# Changing a nanobody against an EthD family reductase

An aspartate on a helix stands out at this site, an acidic side chain in a patch made mostly of small and hydrophobic residues. The target is an EthD family reductase from Pseudonocardia, possibly one domain of it, and the binder is a nanobody. All the structures and binding outcomes we discuss are computed predictions, not measured results.

Here is the target: MYLLTATYAHPDDPERFLAHFRDVHSPIVRRFPGLRHLSWSRCETADGTPPPDHLIARVGFADRESALAALASPAGKEAVDDLALFAGAGVRIDLGEEVVEL

And here is the starting nanobody: QVQLVESGGSLVQPGGSLRLSCAASGRTSRIWSMGWFRQAPGKEREFVAAIRLLTGSTNYADSAKGRFTLSRDNTKNTVYLQMNSLKPDDTAVYYCAAATKPARIDREGNYDYWGQGTQVTVSS

Structure prediction before any mutation:
């Protein structure tokens, strides 16, 4: 599977961030053409200290072409525009093939 | 760090065309948006056009719509501004800028890196 991984920095208001992410942003992503996987997790550390990042989302497609097409679609453009409304602290996008070892 | 190098600024007659280029180098994988701003003598710097690199989505100032086209070389971190039907009011130094956060792309305060600028002069 080909993954788009979004790593979000710590927002000023974590509860507002999560509400917007869950109620507004995620529904936009669900409309991506060719979407095969959508998951996210709130970041933690093993010792309970603050993690370097806030939340990581994973968006899966069949291949690189499918991922790029989804980003260029109306839903993809809408999702990226929506980032300005809740992800102002920053987000890093990484693209790559998932190599399944087990 | 990101370095931006503009080129293509020139003297042109009203109604003419120019193509500006901006090449980004350095840590370009962190660039969300690239855009063009311009500053005429005695005026504040103003937004012209910008593109979100991830989606290809573009935005244009009202003064640029229908006359200017922003495009990107997908294999290089280079953006182009095709300027058509140029008017004397388009005379300015044109600056390339790059943003590293997914913020509004029409706000100069959201851009972290700036080029040296390239002069465009439209004169009969």
């Amino acid at each position: 599977m080909y993954l788009l991984t979004a790593t979000y920095a710590h927002p000023d208001d974590p509860e507002r961030f999560l509400a917007h992410f869950r109620d507004v942003h995620s529904p936009i992503v669900r409309r991506f053409p060719g979407l095969r996987h959508l998951s996210w997790s709130r970041c933690e550390t093993a010792d309970g200290t603050p993690p370097p990042d806030h939340l990581i989302a994973r968006v899966g497609f069949a291949d690189r072409e499918s991922a790029l097409a989804a980003l260029a679609s109306p839903a993809g453009k809408e999702a990226v525009d929506d980032l300005a409304l809740f992800a102002g602290a920053g987000v890093r996008i990484d693209l790559g093939e998932e190599v399944v070892e087990l | 760090q990101v370095q931006l190098v503009e080129s293509g600024g020139s003297l042109v007659q009203p109604g003419g065309s120019l193509r500006l280029s901006c090449a980004a180098s350095g840590r370009t994988s962190r660039i969300w948006s690239m855009g063009w701003f311009r500053q005429a003598p005695g005026k504040e710097r103003e937004f012209v056009a910008a593109i979100r690199l991830l989606t290809g989505s573009t935005n244009y100032a009202d003064s640029a719509k229908g006359r200017f086209t922003l495009s990107r070389d997908n294999t290089k971190n280079t953006v182009y501004l095709q300027m058509n039907s140029l008017k004397p009011d388009d005379t300015a130094v044109y600056y390339c800028a790059a943003a590293t956060k997914p913020a509004r792309i029409d706000r100069e305060g959201n851009y972290d890196y700036w080029g040296q600028g390239t002069q465009v002069t439209v004169s009969s």

We number residues sequentially along each chain, without an antibody numbering scheme. The aspartate is target D81, and it starts in a salt bridge with binder R52 of CDR2. Other CDR2 residues lie against target L71, K77 and V80. Binder W32 of CDR1 reaches from that helical surface to the strand carrying V91 and I93, while CDR3 lies near the target's loop from A87 to G90.

Each mutant is compared with the parent sequence, meaning the best design so far.

## K to W at position 101

Binder K101, in CDR3, only grazes target G88 and A89. With tryptophan there, the mutant is far less likely to bind, by the model, and we keep lysine. No reliable pose emerges. The rigid double ring may fit poorly beside the loop, but such light contacts hardly explain so large an effect.

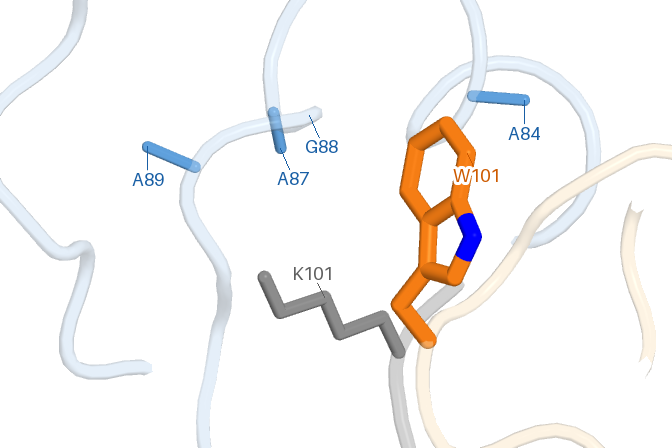
K to W at position 101 near target A84, A87, G88 and A89, with the old side chain gray, the new one orange and target residues blue. In every panel, a dashed line is a polar contact in that particular model; the text follows the consensus of the predictions, so the two can differ.

## R to Y at position 52

Binder R52 rests on target V80 as well as pairing with D81. The model rates the tyrosine mutant much less likely to bind, so arginine stays. The complex cannot be placed with confidence. Tyrosine has no positive charge, and its stiff ring probably cannot follow arginine's path.

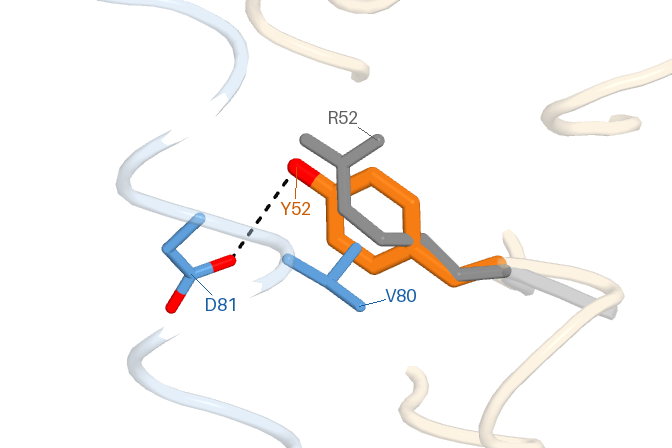
R to Y at position 52, with target V80 and D81.

## T to M at position 55

Binder T55, in CDR2, sits against target K77 and V80. Methionine makes predicted binding far less likely, and the parent sequence stands. There is no trustworthy pose to inspect, but a long side chain may lack room so close to the helix.

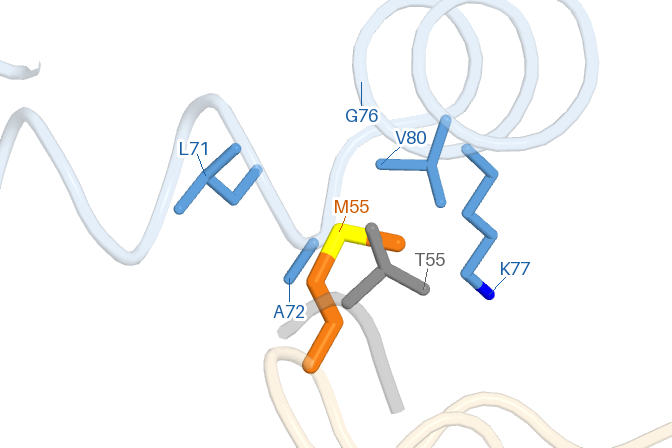
T to M at position 55, with target L71, A72, G76, K77 and V80.

## R to M at position 104

Binder R104, in CDR3, just brushes target A84. This mutant is about as likely to bind as the parent sequence, by the model, and is not carried forward. Methionine brushes A84 too, which suggests that the charge at this peripheral position matters little.

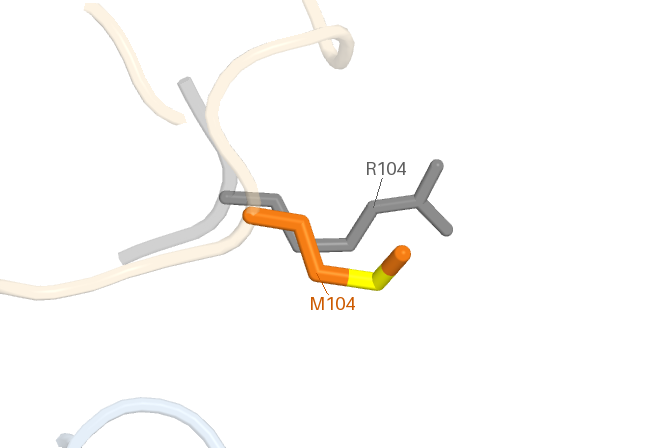
R to M at position 104, with no target residue close enough to be drawn.

## T to S at position 55

We return to binder T55, against target K77 and V80, and remove a methyl group. By the model, the mutant is more likely to bind, and it becomes the parent sequence. Serine keeps both contacts, while binder L54 gains target V80 and binder P102 gains target A87. The smaller residue may let the nanobody settle closer.

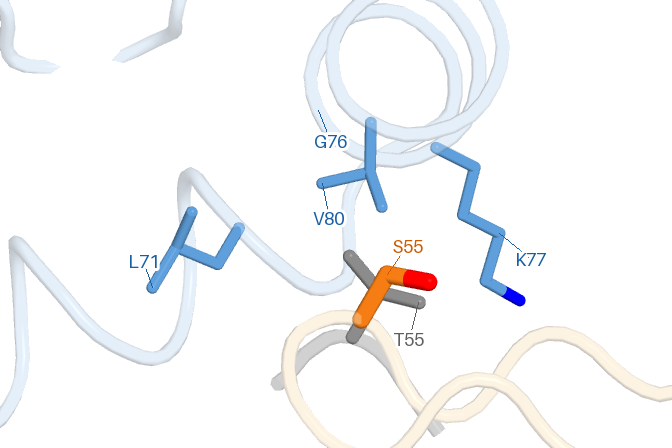
T to S at position 55, with target L71, G76, K77 and V80.

## S to F at position 55

Now phenylalanine replaces binder S55, which touches target K77 and V80. The predicted chance of binding falls sharply, and we keep serine. As with methionine, no convincing pose appears. Both results point to limited space, even with a hydrophobic valine next door.

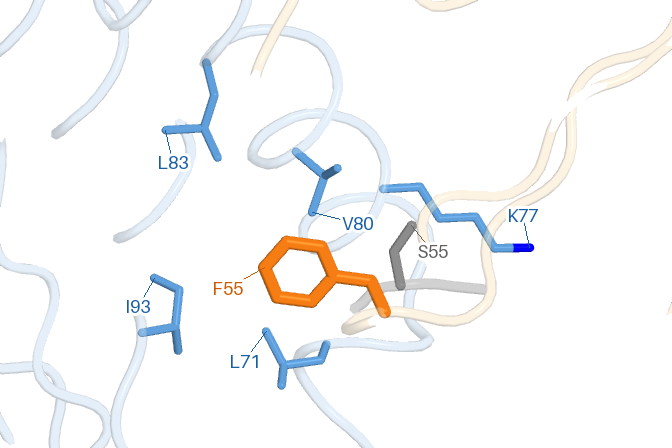
S to F at position 55, with target L71, K77, V80, L83 and I93.

## R to I at position 52

This change trades binder R52, with its target V80 contact and D81 salt bridge, for a branched hydrocarbon. The model finds binding about equally likely, and arginine remains.

Isoleucine scarcely reaches either residue, but binder S57 now hydrogen bonds to D81. Binder W32 loses its hydrogen bond to the target V91 backbone and its contact with I93, and binder L54 leaves target L71. The salt bridge thus seems replaceable, perhaps because serine supplies D81 with another partner.

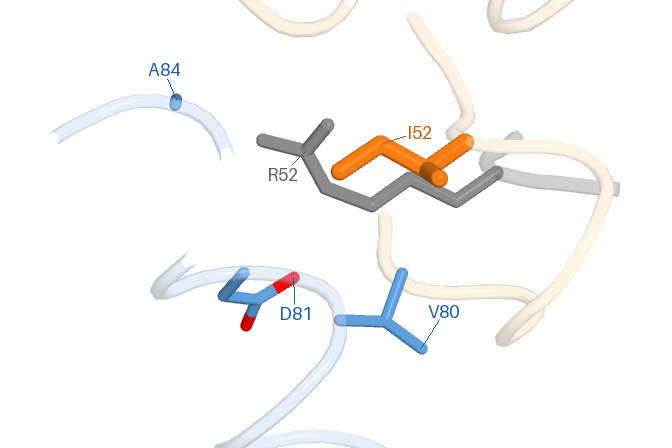
R to I at position 52, with target V80, D81 and A84.

## L to E at position 54

Binder L54, in CDR2, nestles among target L71, V80 and I93. Glutamate leaves the mutant far less likely to bind, by the model, and is dropped. No dependable pose is found. Burying a carboxylate among these hydrocarbons would probably cost it its water with nothing in return.

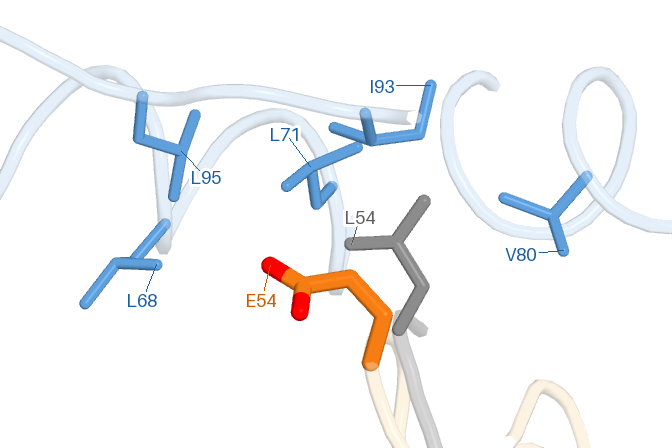
L to E at position 54, laid onto the parent's pose, with target L68, L71, V80, I93 and L95.

## R to L at position 52

Next, leucine takes the place of binder R52, over target V80 and D81. Binding becomes much less likely in the model, so the parent sequence holds. We get no credible pose. Leucine and isoleucine both lack charge, so their different outcomes may reflect where the side chain branches, though the contacts cannot tell us.

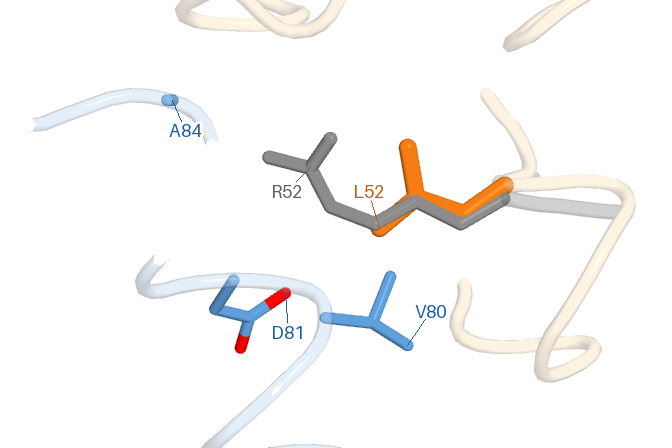
R to L at position 52, with target V80, D81 and A84.

## R to H at position 52

Histidine offers a shorter polar group where binder R52 meets target V80 and D81. The mutant is less likely to bind, by the model, and we again keep arginine. Histidine touches V80 and hydrogen bonds to D81, but the salt bridge goes, as does binder L54's contact with V80. A hydrogen bond to D81 is apparently not enough by itself.

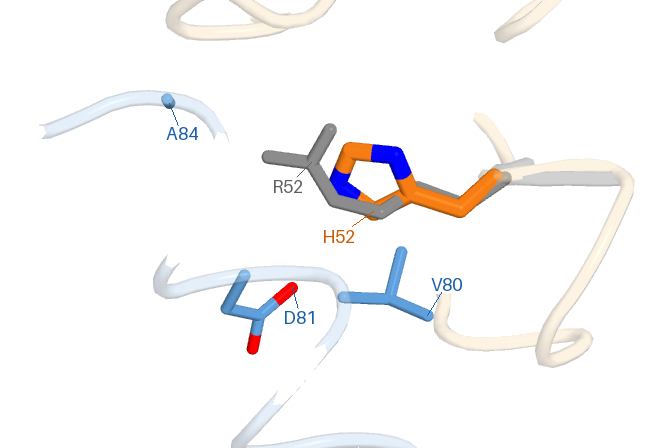
R to H at position 52, with target V80, D81 and A84.

## K to N at position 101

In the current parent sequence, binder K101 lies against target A89. The model considers the asparagine mutant far less likely to bind, and lysine stays. The pose is uncertain. Since a bulky and a small replacement both do poorly, lysine's charge or flexibility may matter, but its modest contact leaves the reason open.

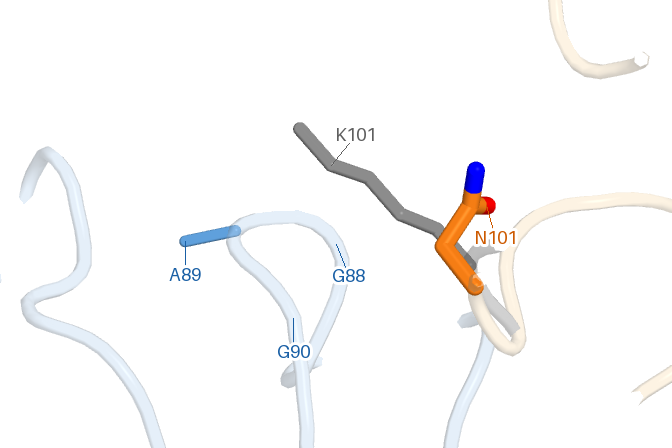
K to N at position 101, with target G88, A89 and G90.

## A to R at position 103

Binder A103, in CDR3, makes only glancing contact with target A84. Arginine raises the predicted likelihood of binding, giving us a new parent sequence.

It lies against target G88 and hydrogen bonds to its backbone. Binder P102 adds target G90, although binder L54 loses V80. Glycine leaves its backbone accessible, which probably suits a long hydrogen bond donor.

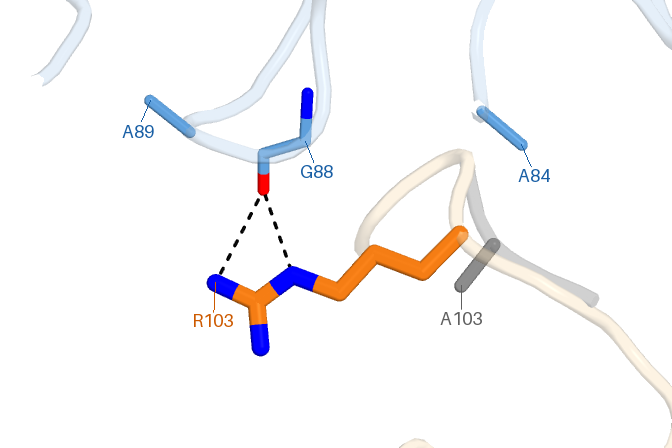
A to R at position 103, with target A84, G88 and A89.

## W to F at position 32

Binder W32 now touches target L83, V91 and I93, and hydrogen bonds to the V91 backbone. With phenylalanine, the mutant is more likely to bind, by the model, and we carry it forward.

The smaller ring contacts V80 and L83, giving up the strand and the hydrogen bond, while binder L54 regains V80. A better fit against the helix may outweigh those losses.

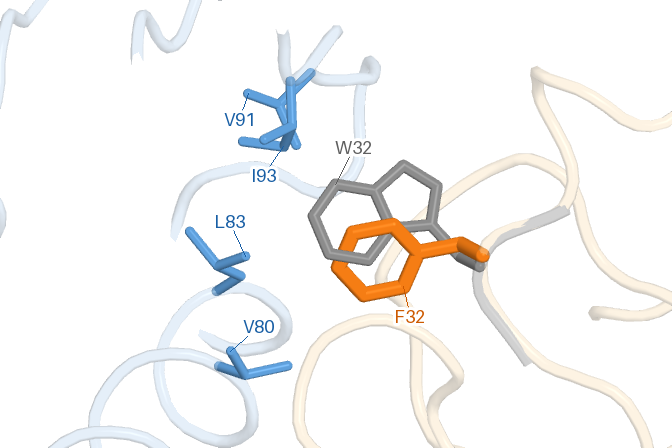
W to F at position 32, with target V80, L83, V91 and I93.

## S to P at position 55

Here proline replaces binder S55, beside target K77 and V80. The model makes this mutant far less likely to bind, and serine is retained.

Proline keeps both contacts, yet packing is lost between binder R30 and target R92, binder R52 and target D81, and binder L54 and target V80. Its ring restricts the backbone and may distort CDR2, so compactness alone does not seem sufficient.

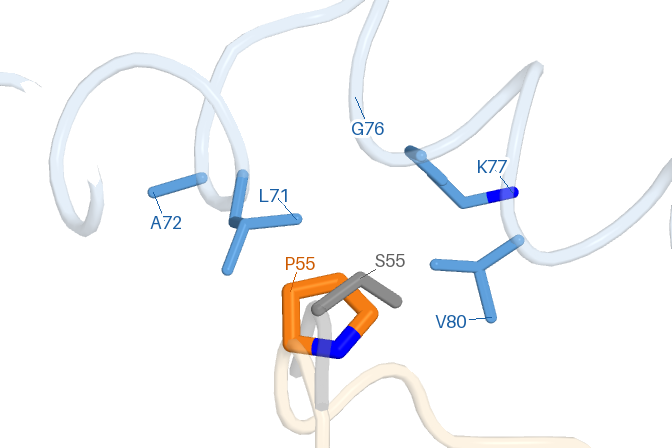
S to P at position 55, with target L71, A72, G76, K77 and V80.

## L to R at position 54

This change puts a positive charge where binder L54 meets target L71, V80 and I93. Predicted binding is much less likely, and leucine stays. Again the complex has no reliable pose. With either charge faring badly, the likely explanation is that this patch needs a nonpolar partner.

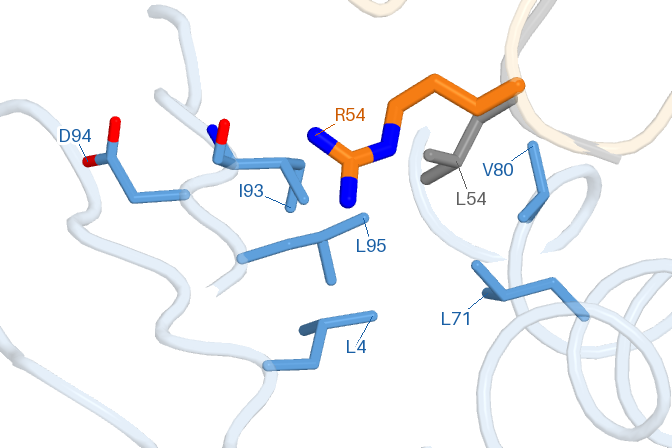
L to R at position 54, laid onto the parent's pose, with target L4, L71, V80, I93, D94 and L95.

## R to F at position 103

Binder R103 lies on target G88 and hydrogen bonds to its backbone. By the model, phenylalanine makes binding far less likely, so we keep arginine.

The ring still touches G88 but cannot make that bond. Binder P102 also loses its backbone hydrogen bond with target A84, binder R52 its packing on D81, and binder S57 its contact with K77. Bulk without a donor seems to unsettle the wider interface.

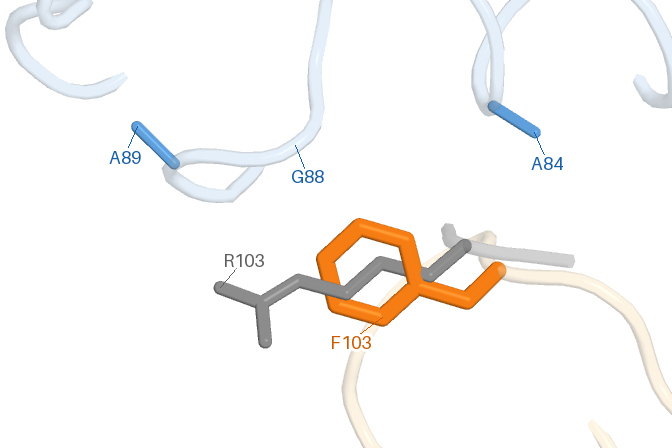
R to F at position 103, with target A84, G88 and A89.

## What this target wants

The best design carries T to S at position 55, A to R at position 103 and W to F at position 32. It is far more likely to bind than the starting nanobody, by the model, and its predicted interface is confident.

Its sequence is: QVQLVESGGSLVQPGGSLRLSCAASGRTSRIFSMGWFRQAPGKEREFVAAIRLLSGSTNYADSAKGRFTLSRDNTKNTVYLQMNSLKPDDTAVYYCAAATKPRRIDREGNYDYWGQGTQVTVSS

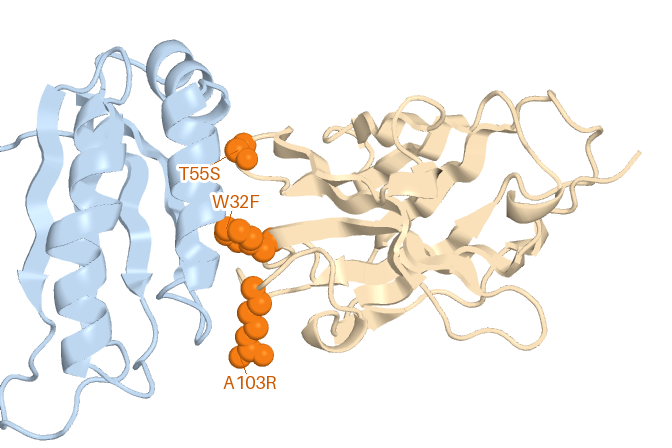
The whole final complex, with the target pale blue, the binder pale orange and the side chains that differ from the start as orange spheres.

The predictions favor a hydrophobic center around target V80, with binder F32 also touching L83, and binder L54 also touching L71 and I93. Beside it, they prefer a small serine at binder position 55, against target K77. Arginine at binder position 52 pairs with target D81, and only isoleucine matches it among the replacements tried.

Along the target's loop, the predictions favor keeping binder K101 against A89 and placing a long donor, arginine, at position 103 for the G88 backbone. Between them, binder P102, never changed, touches target L83, A87, G90 and V91 and makes a backbone hydrogen bond with A84.

What they disfavor in the binder is charge at position 54, bulk or proline at 55, tyrosine, leucine or histidine at 52, tryptophan or asparagine at 101, and phenylalanine at 103.